User: The target is bacterial dodecin: MSVVKFIELSAQSPQSYEDAIKQAVETASNTLRNIQSVWVKEFEAVVENDKVTQYRVNVKLSFLLEGTGAA

The starting minibinder is: APNAGFRLVLEVRVAIPLALGPEARRGALSEEEIRRAGREPADEMERLFRRNEVSEEAIRTVRASFARAAELLVRMGRQ

Modelled complex:
Amino acid sequence: MSVVKFIELSAQSPQSYEDAIKQAVETASNTLRNIQSVWVKEFEAVVENDKVTQYRVNVKLSFLLEGTGAA
Amino acid sequence: APNAGFRLVLEVRVAIPLALGPEARRGALSEEEIRRAGREPADEMERLFRRNEVSEEAIRTVRASFARAAELLVRMGRQ
Repeated sequence: MSVVKFIELSAQSPQSYEDAIKQAVETASNTLRNIQSVWVKEFEAVVENDKVTQYRVNVKLSFLLEGTGAA
Repeated sequence: APNAGFRLVLEVRVAIPLALGPEARRGALSEEEIRRAGREPADEMERLFRRNEVSEEAIRTVRASFARAAELLVRMGRQ
């Protein structure tokens, strides 16, 4: 039996949306196992002096709950 | 100074399942579908940037960032 839980994270990067998504997943991986998917809900750009200074994402991550498939 | 600081927010109204688990998502998106789904928010962000007179270089940069994000999600789906 597989049970999946979702969490929402907001992350940002001065470099890119790719980097912001990577940081969200890597940070979540420090406390979660078996991350299954990343869904981007929102993209935001902070623009200052005609430059994008922060690339922000709001993501939903899904992961398998521990003990899933073992019970 | 023009454009001293403002924030443009684009809300994606449709959740895009851009990284897929192998077993729980039998209707998994193809890689081309993931790339296509990344283009819509890029187009919308470009329209917002143009409306706010953001430079063409910034527009090019942000569009490249959407493309790289789509490719990241494609790679995650392969794992």

Model: All structures and binding outcomes here are computed predictions, not measurements.

User: In the binder's second strand, I16 grazes target V38 and W39, and L18 shares a backbone hydrogen bond with V38. Are I16H and L18V likely to reinforce the interaction?

Model: Yes, it is likely reinforced, and this variant becomes the reference. Both positions keep their contacts, while binder L20 now meets target Q36. The strand may settle better, but neither substitution can be credited alone.

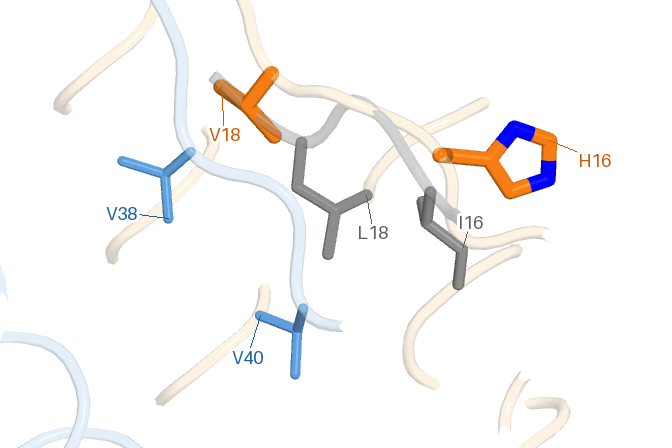
I16H and L18V near target V38 and V40, with old side chains gray, new ones orange and target residues blue. Each close-up shows one of several predicted models, with close polar atoms joined by dashes; the text goes by what most predictions agree on, which may be fewer bonds.

User: Binder P41, in the first helix, rests on target F43. In what direction, if any, would P41A move binding?

Model: Upward, by prediction, so P41A joins the reference. A41 only brushes F43, but binder L73 reaches target V40. Removing proline plausibly relieves strain in the helix.

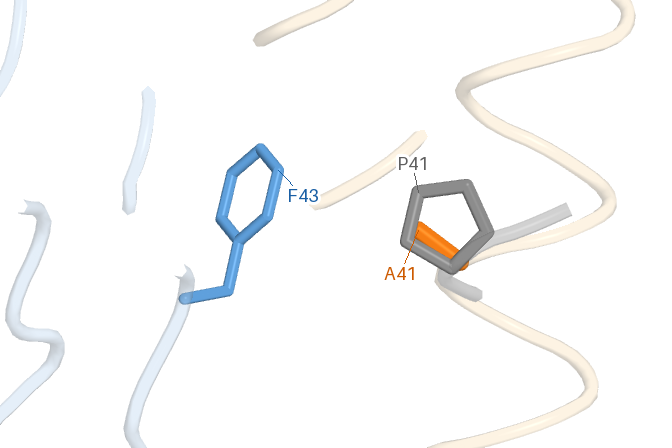
P41A beside target F43.

User: Binder loop residue E23 skims target Q36. S65, in the binder's second helix, contacts target S16 and Y55 and hydrogen-bonds to Y17's backbone. Does E23I with S65L outperform the reference?

Model: No, it is predicted to underperform badly, and no reliable bound arrangement emerges. Leucine cannot make serine's side-chain hydrogen bond and may crowd the site, though E23I could contribute.

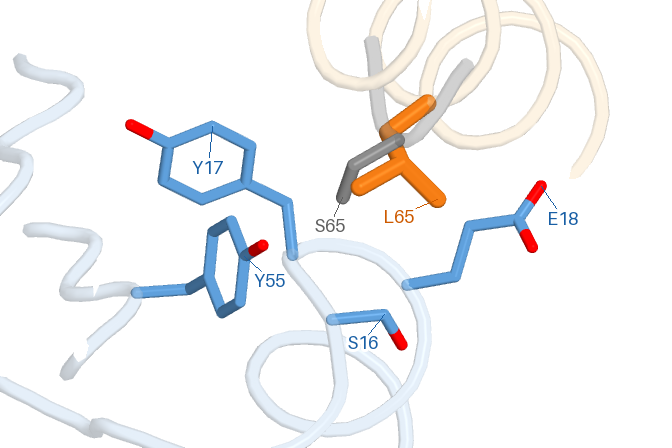
S65L among target S16, Y17, E18 and Y55.

User: Binder loop residue G5 has no lasting target contact, while F66 in the second helix lies against target Y17 and F43. Do G5I and F66M damage the interface?

Model: No, binding likely holds. I5 stays unengaged, and M66 touches the same rings, suggesting that a flexible hydrophobic side chain can serve here. Ties like this leave the reference unchanged.

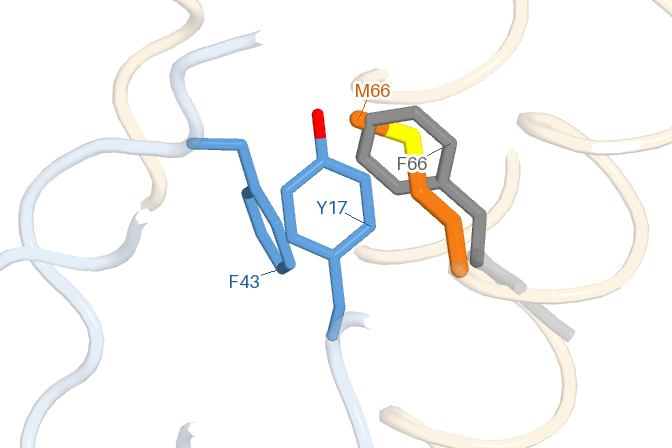
F66M with target Y17 and F43.

User: E11, in the binder's first strand, touches target E42, and binder loop residue V14 grazes target W39 and V40. Quick check on E11R with V14T: gain, loss, or wash?

Model: A predicted wash. R11 forms salt bridges with target E42 and E44, while T14 hydrogen-bonds to target W39, V40 and K41 and touches F43. The cost of stripping water from polar groups may offset these bonds.

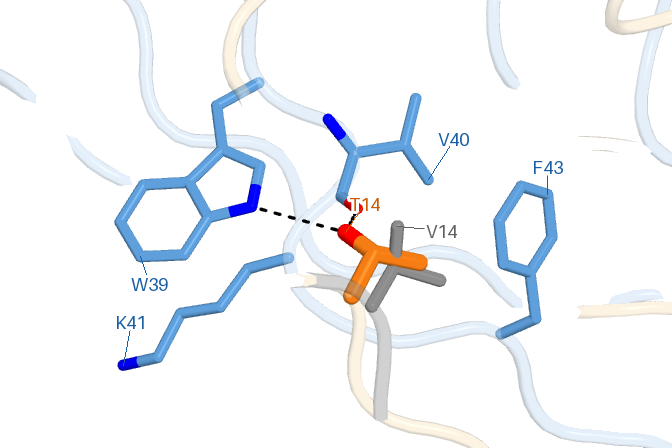
V14T near target W39, V40, K41 and F43.

User: Binder L10, in the first strand, lightly contacts target F43 and E44, and binder F66 meets Y17 and F43. Is L10T with F66Y likely to gain or lose affinity?

Model: Likely to lose a great deal. T10 makes a backbone hydrogen bond with F43, and Y66 keeps both aromatic partners. Binder R13 gains target W39, while binder M45 loses E44. Burying either new hydroxyl could be costly, but the contacts alone do not explain the drop.

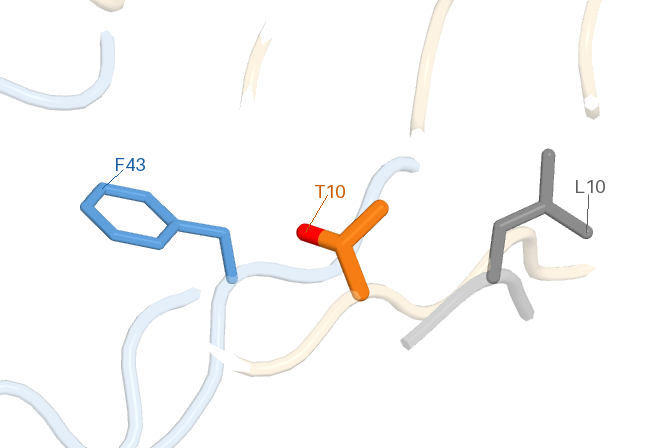
L10T near target F43, with the old binder laid onto the new pose.

User: Is E11R alone, at the binder position touching target E42, likely to reinforce the interaction?

Model: No, it is likely left as is. R11 again bridges to target E42 and E44, and binder V14 meets target K41. The charges match, but water may screen their attraction.

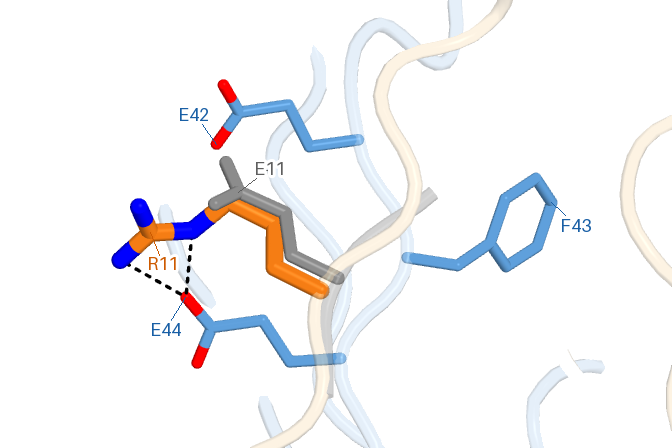
E11R beside target E42, F43 and E44.

User: Binder V12, in the first strand, skims target K41, E42 and F43. Binder V62, in the second helix, sits against target Y17 and Y55. Which way, if any, would V12R with V62Y move binding?

Model: Sharply downward in the predictions, with no dependable placement of the binder. Tyrosine may overfill the space at 62, or arginine may bring unwelcome bulk and charge near K41 and F43.

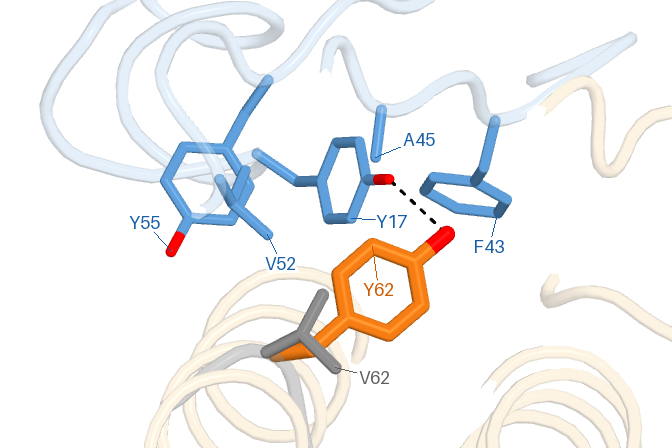
V62Y among target Y17, F43, A45, V52 and Y55.

User: A1, at the binder's N-terminus, makes no persistent target contact. Does A1S outperform the reference?

Model: No, they are predicted to perform alike. S1 also stays unengaged, which probably explains the tie. Binder L73 loses target V40 without evident cost.

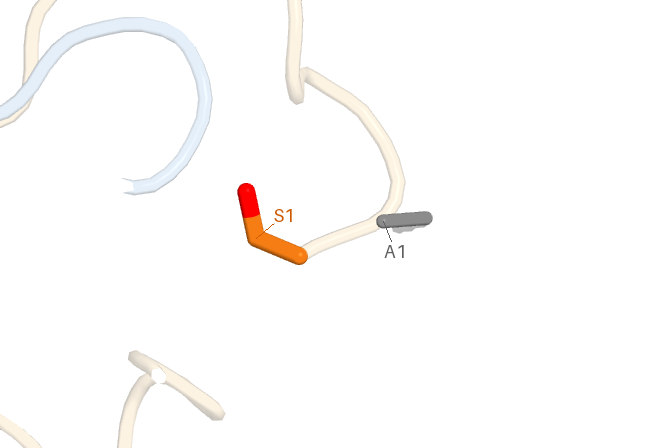
A1S with the old binder laid onto the new pose and no target residue close enough to draw.

User: Binder L8, in the first strand, leans on target V47, and binder R68, in the second helix, forms a salt bridge with target E18. Do L8K and R68G damage the interface?

Model: No, binding likely holds. The pose shifts, K8 bonds to V47 through its backbone, and G68 hardly reaches E18. Binder R13 gains contact with target E42. The salt bridge seems dispensable, or the shift compensates.

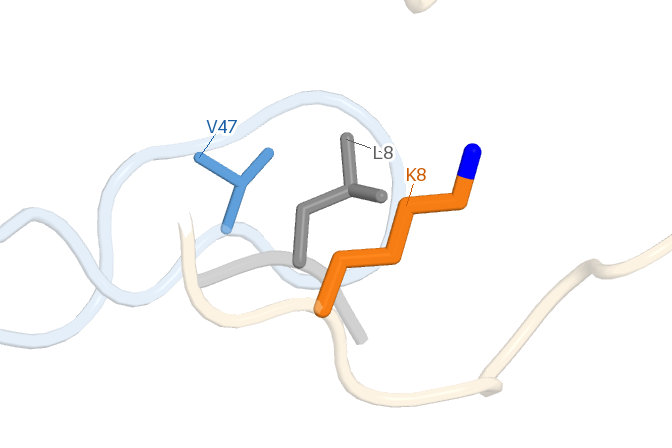
L8K beside target V47.

User: Binder loop residue S55 hydrogen-bonds to target D50, and binder S65 nestles against target S16, Y17 and Y55. S55D with S65R: gain, loss, or wash?

Model: A large predicted loss, without a trustworthy model of the complex. Aspartate could repel D50, and arginine may be too big for serine's niche. Either could be responsible.

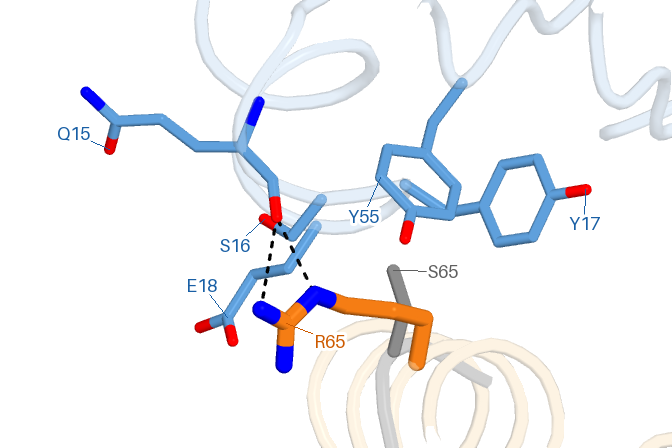
S65R among target Q15, S16, Y17, E18 and Y55.

User: Binder G5 has no stable target partner. Assess whether G5N is likely to gain or lose affinity.

Model: Likely neither; affinity probably holds. N5, like I5, finds no lasting contact, so this loop position seems to contribute little.

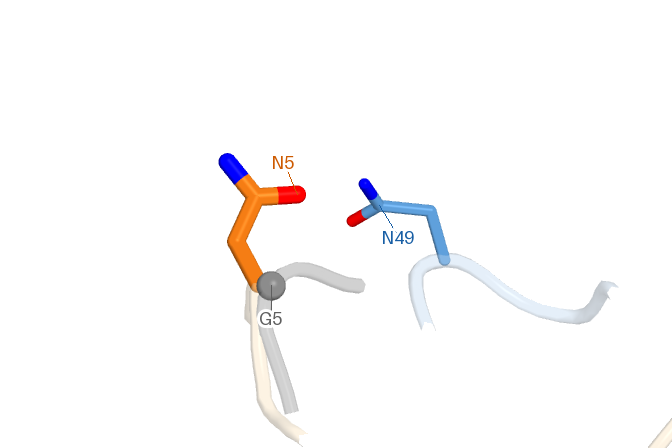
G5N near target N49.

User: Binder P17, in the second strand, brushes target V38 and W39, while binder S65 bonds to target Y17's backbone. Are P17D and S65L likely to reinforce the interaction?

Model: No, it is likely severely undermined, and the binder's placement is uncertain. Every variant enlarging S65 fares badly, suggesting a tight site, although each carries another substitution.

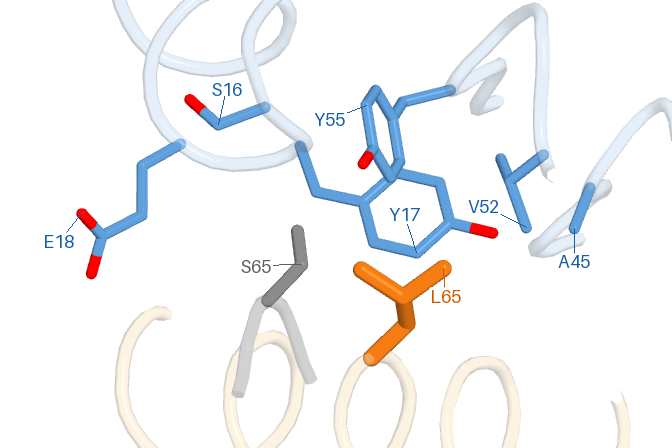
S65L with nearby target residues including S16, Y17, E18 and Y55.

User: Binder L10 grazes target F43 and E44, and binder V62 contacts target Y17 and Y55. In what direction would L10T with V62I move binding?

Model: It is expected to stay put. The pose shifts: T10 pairs with target K41's backbone, I62 adds target V52, and binder F6 and R7 find new partners. Tolerance of L10T here points toward F66Y in the earlier loss, though V62I or the shift could mask a cost.

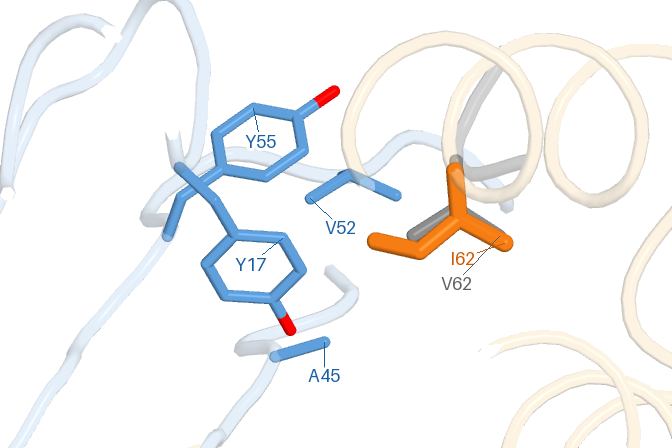
V62I among target Y17, A45, V52 and Y55.

User: Binder E11 touches target E42, while binder H16 has no consistent contact. Does E11R with H16I outperform the reference?

Model: Yes, it is predicted to outperform, and it becomes the reference. R11 forms a salt bridge with target E44. The restored I16 bonds to target V40's backbone and rests on F43. Binder V14 gains target V40 and K41, and binder G21 bonds to target Q36. Since E11R alone ties, strand-favoring, hydrophobic isoleucine probably matters, by itself or together with R11.

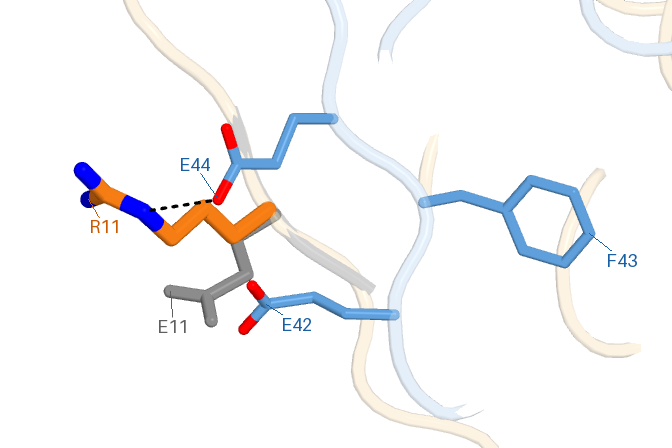
E11R alongside target E42, F43 and E44.

User: Binder L10 now pairs with target A45's backbone. Does L10F damage the interface?

Model: No, binding likely holds. F10 keeps that bond and adds contact with target V47. Backbone pairing may matter more here than side-chain size.

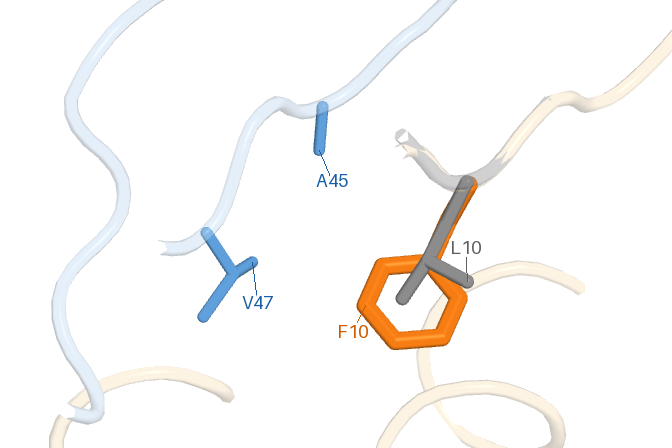
L10F beside target A45 and V47.

User: Binder loop residue R7 touches target V46 and forms a salt bridge with E48, close to the target's like-charged R56. Binder I16 engages target V40 and F43. Is R7A with I16F likely to gain or lose affinity?

Model: Likely to lose affinity. A7 touches E48 without the salt bridge. F16 keeps its contacts and also presses against V40, but binder G21 and E23 lose hydrogen bonds to target Q36. The missing charge, displacement by the larger ring, or both may be responsible.

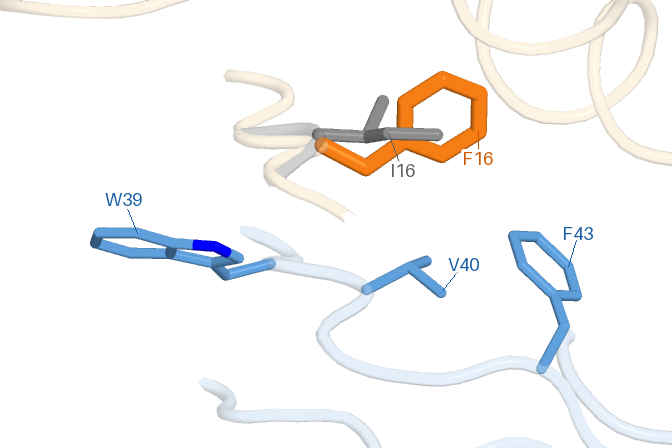
I16F near target W39, V40 and F43.

User: Binder P17 lies against target W39, and binder S55 hydrogen-bonds to target D50. Are P17V and S55N likely to reinforce the interaction?

Model: No, it is likely left as is. V17 still meets W39, and N55 touches D50 without hydrogen bonding. Binder L20 gains target I35, while binder I16 and A41 lose target F43. These changes may balance out.

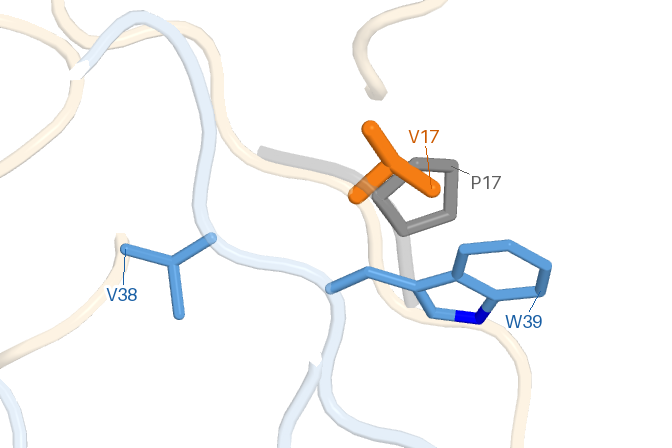
P17V beside target V38 and W39.

User: Which design is best overall?

Model: The reference carrying E11R, L18V and P41A, with isoleucine back at 16. It is predicted to bind far better than the start, with a confidently modeled interface: APNAGFRLVLRVRVAIPVALGPEARRGALSEEEIRRAGREAADEMERLFRRNEVSEEAIRTVRASFARAAELLVRMGRQ

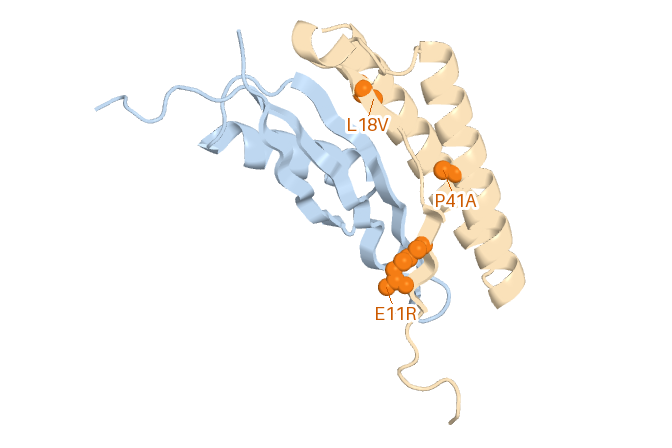
The final complex, with dodecin pale blue, the binder pale orange and side chains that differ from the start as orange spheres.

User: What does dodecin want from a binder?

Model: The predictions favor extended backbone pairing along target Q36 to V47, supplied by binder positions 8, 10, 12, 14, 16, 18, 20 and 21. Strand-friendly I16 and V18 suit this stretch, with a nonpolar residue at 17 against target W39. Binder R7, R11 and R13 complement the target's glutamates, though extra salt bridges alone bring no clear predicted gain.

The helices should cover target Y17, I21 and F43 with hydrophobic side chains: alanine rather than proline at binder position 41, valine or isoleucine at 62, phenylalanine or methionine at 66, and the unvaried leucines at 72 and 73. Position 65 appears to need a small hydrogen-bonding residue such as serine.

The predictions disfavor variants with bulk at 65, tyrosine at 62 or 66, arginine at 12, or R7A with I16F. These warnings all come from paired substitutions, and the most consistent is to keep position 65 small.